# Swapping side chains on a minibinder for ribosomal protein uL30m

The starting design is a 71-residue helical minibinder that rests its first and third helices against yeast uL30m, a protein of the large mitochondrial ribosomal subunit.

Target sequence: MVFYKVTLSRSLIGVPHTTKSIVKSLGLGKRGSIVYKKVNPAIAGSLAKVKELVKVEVTEHELTPSQQRELRKSNPGFIVEKRTID

Starting design: SEAEYYMMEEMRLLIRAVESSRGDRRLAYQIIDIMEAMGKRLKKNAKSEDMREIADMFDISVDALRRRAQQ

Predicted complex (target, then binder):
């Protein structure tokens, strides 16, 4: 499963209340806070609205190793990143 | 819709392909360029808010992947 790793990189001081509301709905608190959000259209739309305030990375890793093993048993998708790294 | 599901699955596959090409910068950029072209086409042809949000998904993902590839 693919996630957006979202980091609040700028202070919310002086930003409009509507922008602060979007940031809070994403689960971000203080500058430097990090949340993982499943990649989907709704989350992407919210991120586009606060793009100047956040740093967005794409990753398949938000879970512990044991949690990843359980998901792989249920969804035996492509595991290229492990083989490519090796 | 089926179209939305298909585009989401294609996005996930392309992200994984970029991750697998991290040792080949030229290949990574080629895949990212394909993603960008797909997103631009979607944005031009979007007739609904759902399709526009999918185009945003491509745009946000492309920007993040390019930033990583430049490092």
């Amino acid at each position: 499963m693919v996630f957006y790793k979202v980091t609040l990189s700028r202070s919310l001081i002086g930003v409009p209340h509507t922008t602060k509301s979007i940031v809070k709905s994403l689960g971000l608190g203080k500058r430097g806070s990090i949340v993982y959000k499943k990649v989907n259209p709704a989350i992407a739309g919210s991120l586009a609205k606060v793009k100047e305030l956040v740093k967005v990375e794409v990753t398949e890793h938000e879970l512990t190793p044991s949690q990843q093993r359980e998901l792989r048993k249920s969804n035996p998708g492509f595991i290229v990143e492990k083989r490519t790294i090796d | 819709s089926e179209a939305e599901y298909y585009m989401m699955e294609e996005m996930r596959l392309l992200i994984r392909a970029v991750e697998s090409s991290r040792g080949d910068r030229r290949l990574a950029y080629q895949i990212i360029d394909i993603m960008e072209a797909m997103g631009k086409r979607l944005k031009k042809n979007a007739k609904s808010e759902d399709m526009r949000e999918i185009a945003d998904m491509f745009d946000i993902s492309v920007d993040a992947l390019r930033r990583r590839a430049q490092q």

Helix 3 supplies most of the interface. Its Met57 lies against target Val39, Asn40, Pro41 and Ala44, and its Ile60 against target Tyr4, Leu47, Ala48 and Val56. From helix 1, Ile15 reaches target Val2 and Val58.

All structures and outcomes here are computed predictions, judged at the interface, rather than measurements. Each mutant is built on and compared with the incumbent, the best design so far. Residues belong to the binder unless marked as the target's.

## Ile57, His63 and Lys67

Q: What comes of isoleucine in place of Met57, histidine in place of Asp63 and lysine in place of Arg67? Besides packing, Met57 hydrogen-bonds through its backbone to target Tyr4. The others graze target Lys51 and Val56, respectively.

A: The mutant ranks far lower, with no reliable pose. Branched isoleucine may fit methionine's space poorly, though no swap is isolated.

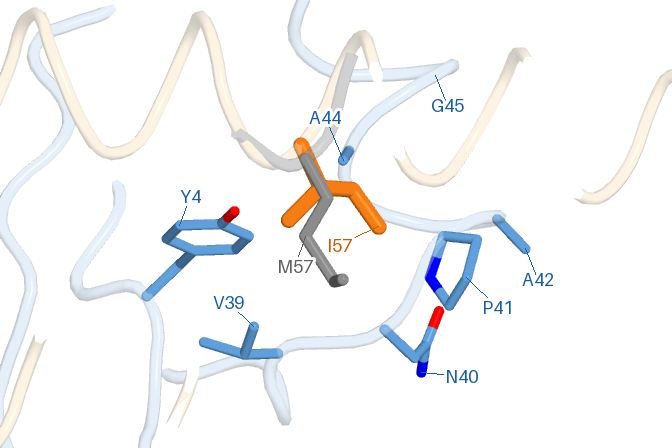
Isoleucine (orange) in place of Met57 (gray), overlaid on the earlier pose near target Tyr4, Pro41 and Ala44 (blue). Throughout, dashed lines are the polar contacts of just the one model drawn; only those that persist from model to model count as bonds in the text.

## Thr8 and Gln68

Q: Met8 touches target Asn40 and Pro41, while Arg68 hydrogen-bonds to the backbone of target Val58. What about threonine in place of Met8 and glutamine in place of Arg68?

A: This pair comes out far ahead in the prediction and becomes the incumbent. Thr8 still touches target Asn40, and Gln68 keeps the hydrogen bond while adding target Glu57. Ile15 gains target Val39 and Ala64 gains target Val56, so shorter side chains may let both helices settle closer.

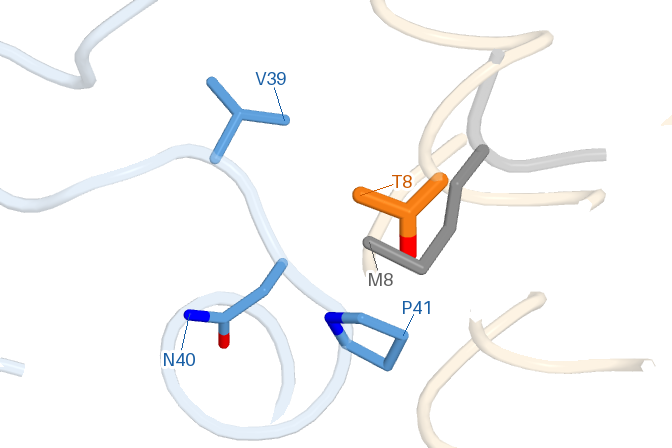
Threonine in place of Met8, beside target Val39, Asn40 and Pro41.

## Ile53 and Leu57

Q: How does isoleucine in place of Glu53 fare with leucine in place of Met57? Both old residues touch target Pro41.

A: It falls far behind, without a dependable pose. Even leucine may lack the reach and flexibility this patch seems to need.

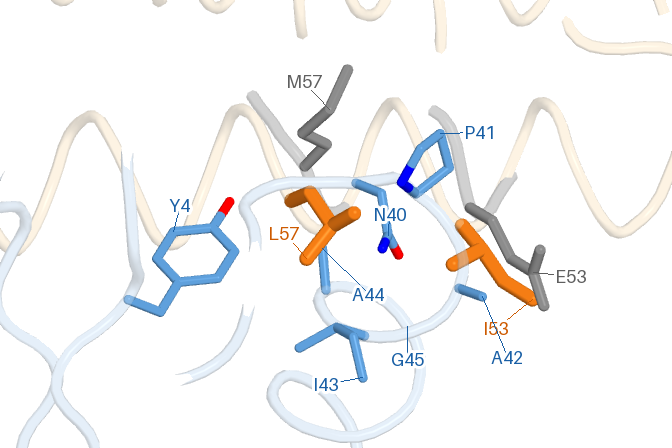
Leucine in place of Met57 and isoleucine in place of Glu53, overlaid near target Tyr4 and Pro41.

## Met56 and Gln57

Q: Asp56 lies against target Ala44, Gly45 and Ala48, beside Met57's patch. What follows from methionine in place of Asp56 and glutamine in place of Met57?

A: The design ranks far lower and cannot be placed confidently. Polar glutamine probably suits this largely nonpolar patch poorly, though Met56 may contribute.

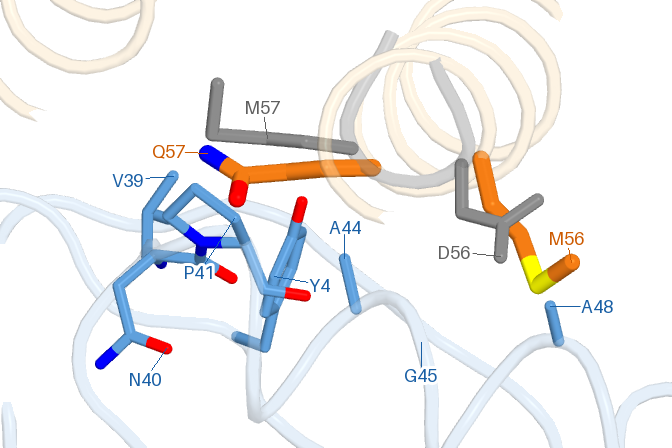
Glutamine in place of Met57 and methionine in place of Asp56, overlaid near target Pro41, Ala44 and Ala48.

## Tyr16, Trp67 and His68

Q: What about tyrosine in place of Arg16, tryptophan in place of Arg67 and histidine in place of Gln68? Arg16 salt-bridges to target Glu60, and the others hydrogen-bond to the target backbone at Val56 and Val58.

A: The prediction puts it far behind. His68 keeps its bond, but Tyr16 has no lasting contact and Trp67 only brushes target Lys55 and Glu57. Lost polar links and reduced packing by Thr8 and Ile15 are plausible causes.

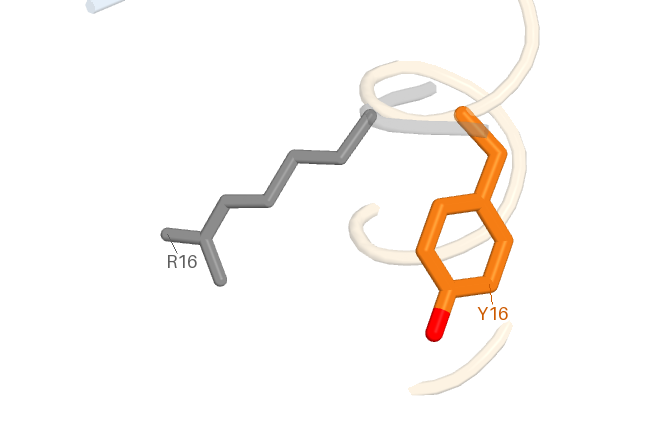
Tyrosine in place of Arg16, with no target residue near enough to draw.

## Ile53 and Arg68

Q: Glu53 touches target Pro41, and Gln68 meets target Glu57 and Val58. What happens with isoleucine in place of Glu53 and arginine in place of Gln68?

A: It ranks about level, so the incumbent stays. Ile53 touches target Pro41 and Gly45, and Arg68 keeps the backbone bond. Both seem tolerated, implicating Leu57 in the earlier loss.

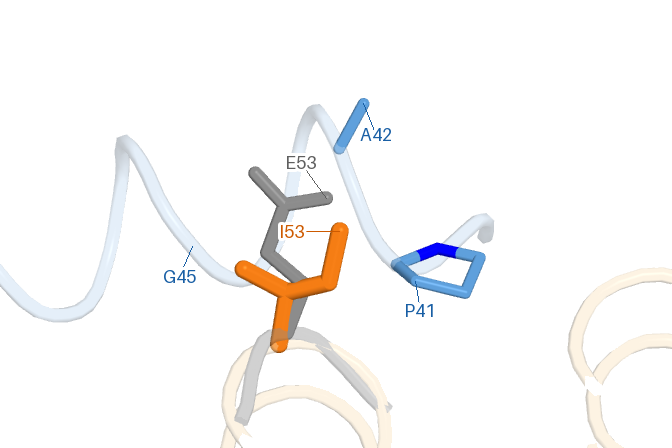
Isoleucine in place of Glu53, beside target Pro41, Ala42 and Gly45.

## Arg23 and Arg68

Q: What if arginine in place of Gln68 comes with arginine in place of Gly23, a loop residue without regular target contact?

A: The mutant comes out far behind, its pose uncertain. Since Arg68 seems tolerated, the loop may need glycine's backbone freedom.

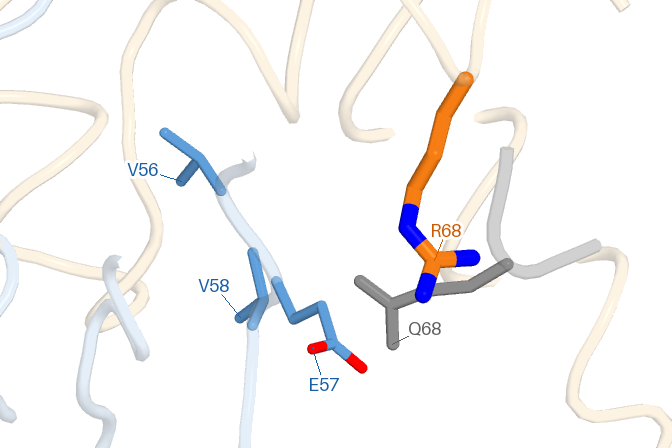
Arginine in place of Gln68, overlaid near target Val56, Glu57 and Val58.

## Phe56 and His68

Q: Asp56 sits on the target helix around Gly45, and Gln68 bonds to target Val58. How do phenylalanine in place of Asp56 and histidine in place of Gln68 fare?

A: Together they rank lower. Phe56 keeps the same neighbours, but His68 disengages and Ala64 loses target Val56. Loosening along this target strand may explain the drop.

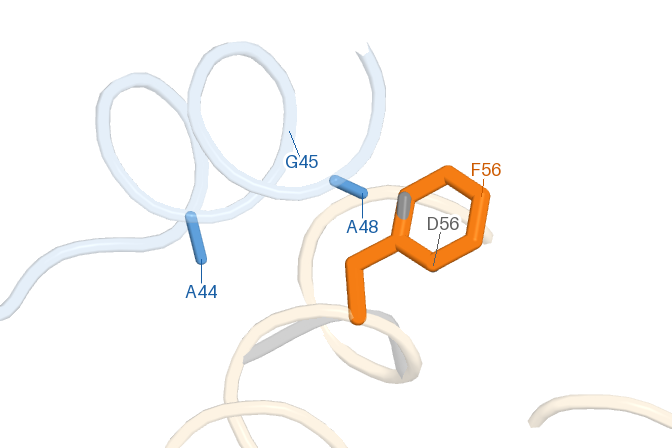
Phenylalanine in place of Asp56, beside target Ala44, Gly45 and Ala48.

## Phe19 and Gln53

Q: Glu19 grazes target Val58, and Glu53 rests on target Pro41. What comes of phenylalanine in place of Glu19 and glutamine in place of Glu53?

A: The mutant ranks higher, and both swaps carry forward. Phe19 spreads across target Val58, Thr59 and Glu60, while Gln53 stays on target Pro41. The ring plausibly buries more surface, though removing either negative charge could also help.

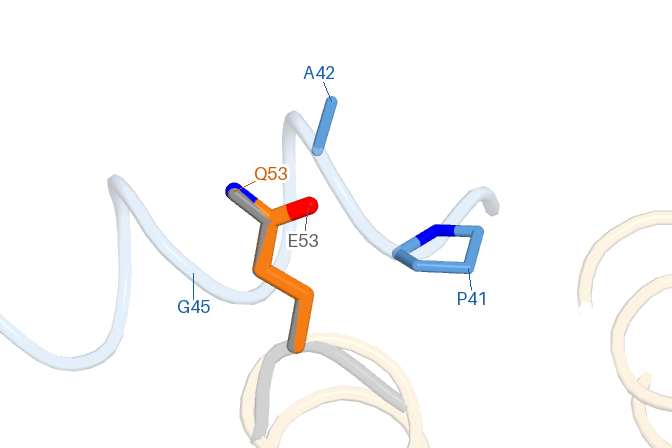
Glutamine in place of Glu53, beside target Pro41, Ala42 and Gly45.

## Tyr54 and Gly64

Q: What about tyrosine in place of Ile54, which touches target Pro41, and glycine in place of Ala64, which touches target Val56 and Glu57?

A: This lands far behind. Tyr54 keeps its contact, but Gly64 only skims target Val56, and Thr8 loses target Asn40 and Pro41. Glycine may weaken the helix and its packing, while tyrosine may crowd helix 1.

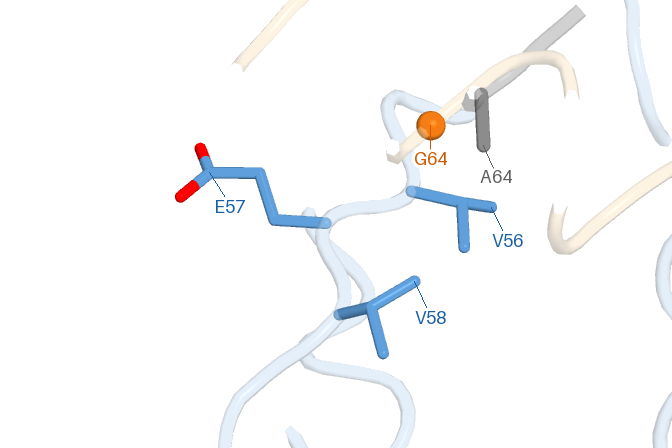
Glycine in place of Ala64, beside target Val56, Glu57 and Val58.

## Gly11, Ala20 and Val54

Q: Met11 brushes target Val39, Ser20 has no consistent contact, and Ile54 meets target Pro41. What follows from glycine in place of Met11, alanine in place of Ser20 and valine in place of Ile54?

A: The trio comes out ahead and becomes the incumbent. Val54 stays on target Pro41, and neither Gly11 nor Ala20 engages the target. The contacts do not explain the gain.

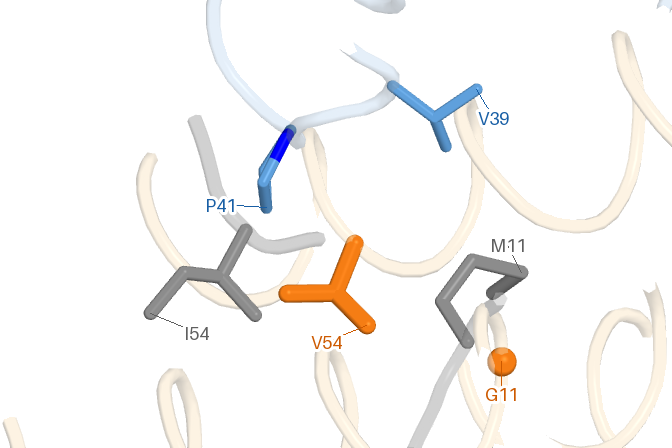
Valine in place of Ile54 and glycine in place of Met11, near target Val39 and Pro41.

## Asp53 and Met68

Q: How do aspartate in place of Gln53 and methionine in place of Gln68 fare? The first glutamine touches target Pro41, the second target Glu57 and Val58.

A: The ranking hardly moves, and neither is kept. Asp53 holds its contact, while Met68 merely grazes target Val58. The hydrogen bond there appears dispensable in this mutant.

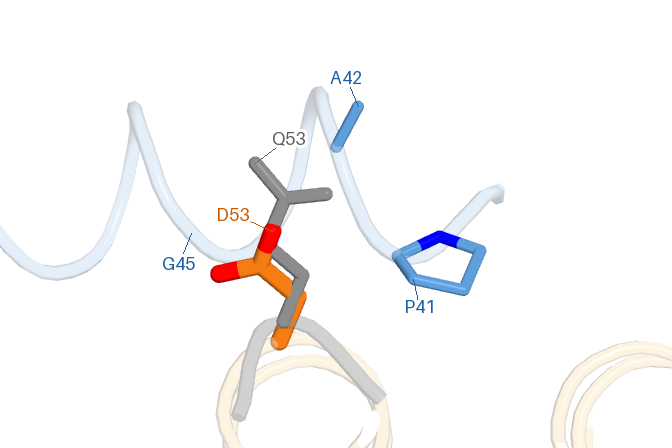
Aspartate in place of Gln53, beside target Pro41, Ala42 and Gly45.

## Phe41 and Ile54

Q: Binder Arg41, on helix 2, has no stable target contact, while Val54 touches target Pro41. What about phenylalanine in place of Arg41 and isoleucine in place of Val54?

A: It is roughly a tie, and the incumbent stands. Ile54 keeps the contact, though Met57 loses target Ala44. Either branched residue seems adequate.

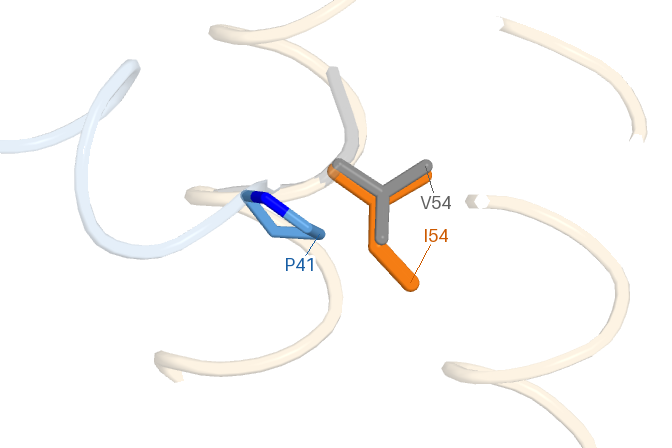
Isoleucine in place of Val54, beside target Pro41.

## Glu16, Phe53 and His64

Q: Arg16 now skims target Val2 and Glu60, Gln53 meets target Pro41, and Ala64 faces target Val56 and Glu57. What happens with glutamate in place of Arg16, phenylalanine in place of Gln53 and histidine in place of Ala64?

A: The mutant ranks far lower, with no trustworthy placement. Histidine may not fit alanine's space, and Glu16 may repel target Glu60.

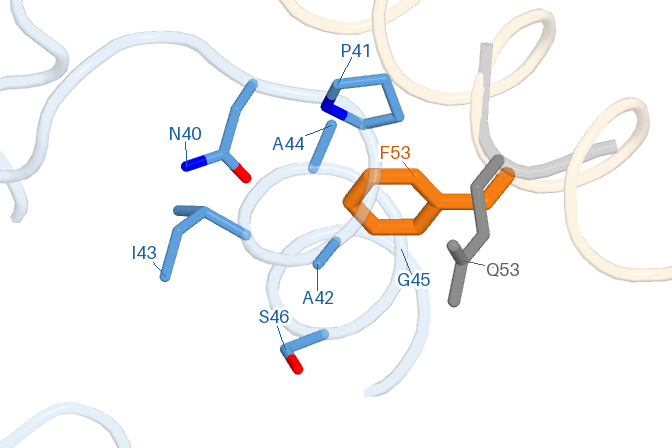
Phenylalanine in place of Gln53, overlaid near target Pro41, Ala42 and Gly45.

## Val53 and Ile61

Q: Gln53 touches target Pro41, and Ser61 hydrogen-bonds to target Tyr4. What about valine in place of Gln53 and isoleucine in place of Ser61?

A: They come out far behind, leaving the pose unresolved. Position 53 accepts varied residues, so exchanging serine's hydroxyl for nonpolar bulk is the likelier cause.

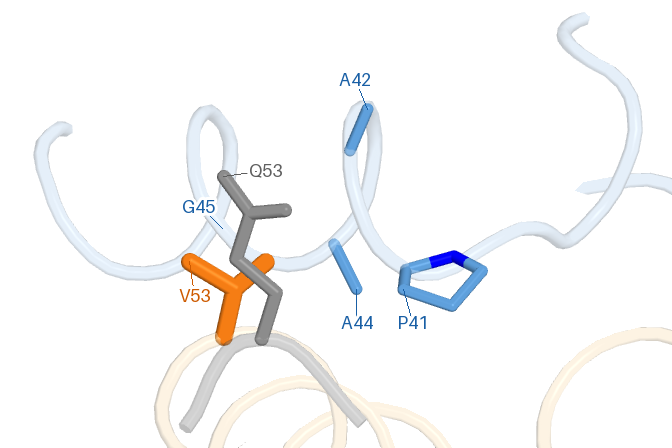
Valine in place of Gln53, overlaid near target Pro41, Ala44 and Gly45.

## Asp22 and Ala56

Q: What follows from aspartate in place of Arg22, a loop residue off the interface, and alanine in place of Asp56, which covers target Ala44, Gly45 and Ala48?

A: This design ranks far lower and finds no convincing pose. Alanine may cover too little surface, or the charge reversal may disturb the binder's loop.

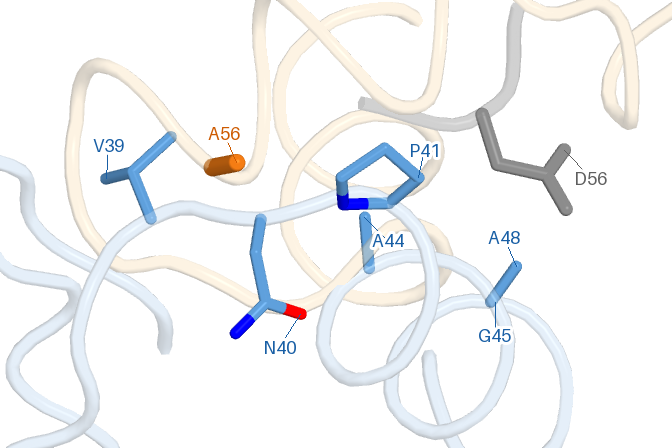
Alanine in place of Asp56, overlaid near target Ala44, Gly45 and Ala48.

## Arg19 and Arg68

Q: Phe19 and Gln68 both contact target Val58. How do arginine in place of Phe19 and arginine in place of Gln68 fare?

A: The pair falls far behind, without a reliable pose. Given the earlier tolerance of Arg68, losing the aromatic packing is the stronger suspect.

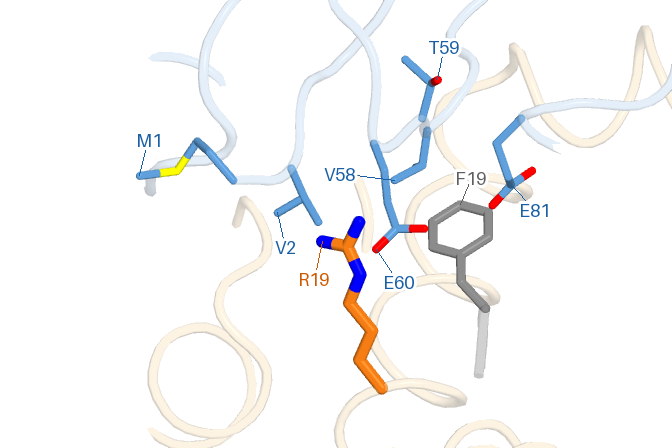
Arginine in place of Phe19, overlaid near target Val58, Thr59 and Glu60.

## Gln60 and Met67

Q: Ile60 nestles among target Tyr4, Leu47, Ala48 and Lys51, and Arg67 bonds to the backbone of target Val56. What about glutamine in place of Ile60 and methionine in place of Arg67?

A: The mutant ranks far lower. The binder sits differently, and neither new residue holds the target. It has probably lost a hydrophobic anchor, though the missing hydrogen bond may matter too.

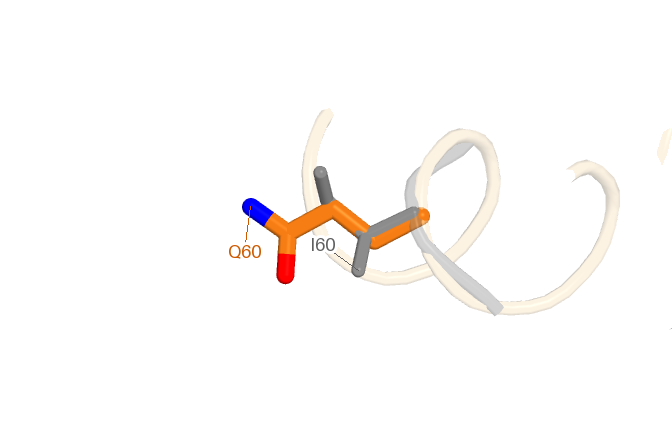
Glutamine in place of Ile60, with no target residue near enough to draw.

## Ser64 and Arg68

Q: Ala64 and Gln68 line the target strand from Val56 to Val58. What comes of serine in place of Ala64 and arginine in place of Gln68?

A: It comes out far behind in the prediction, with its placement in doubt. As Arg68 is tolerated in another mutant, even a small hydroxyl may be unwelcome where alanine's methyl sits.

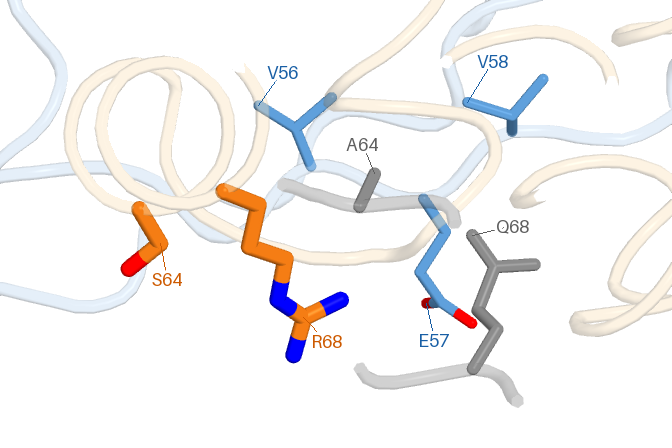
Serine in place of Ala64 and arginine in place of Gln68, overlaid near target Val56, Glu57 and Val58.

## The final design

The best design overall carries Thr8, Gly11, Phe19, Ala20, Gln53, Val54 and Gln68. It ranks far higher than the start, and its interface is confidently predicted.

Final sequence: SEAEYYMTEEGRLLIRAVFASRGDRRLAYQIIDIMEAMGKRLKKNAKSEDMRQVADMFDISVDALRRQAQQ

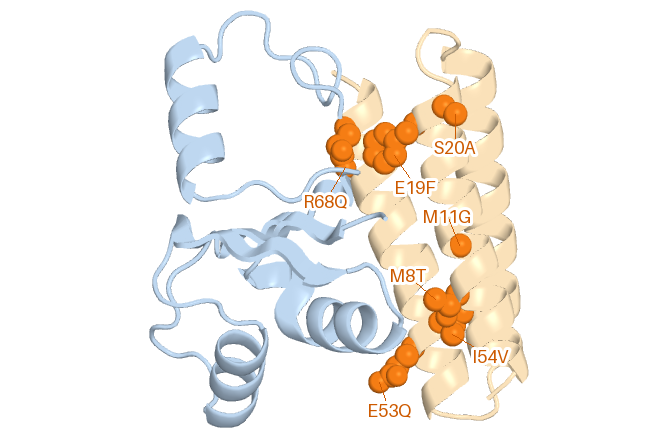
The final complex, with the target pale blue, the binder pale orange and side chains that differ from the start as orange spheres.

## What this target wants

The predictions favor a hydrophobic centre on helix 3, with flexible Met57 against the target from Val39 to Ala44 and Ile60 beside target Tyr4 and Leu47. Around it, they favor Ser61's hydroxyl toward target Tyr4 and Ala64's methyl against the target strand. The best design also keeps Asp56 on the target helix, Arg67 bonded to the target backbone and Asp59 paired with target Lys51, a salt bridge no mutant tests.

On helix 1, the favored combination is compact Thr8 near target Pro41, with nonpolar Ile15 and aromatic Phe19 around target Val58. Positions 53 and 68 accept several side chains, and position 54 takes valine or isoleucine.

Because swaps come in groups, individual blame remains an inference. Still, the predictions argue against replacing Met57 or loop residue Gly23, making position 60 polar, putting nonpolar bulk at 61 or arginine at 19, and moving away from alanine at 64.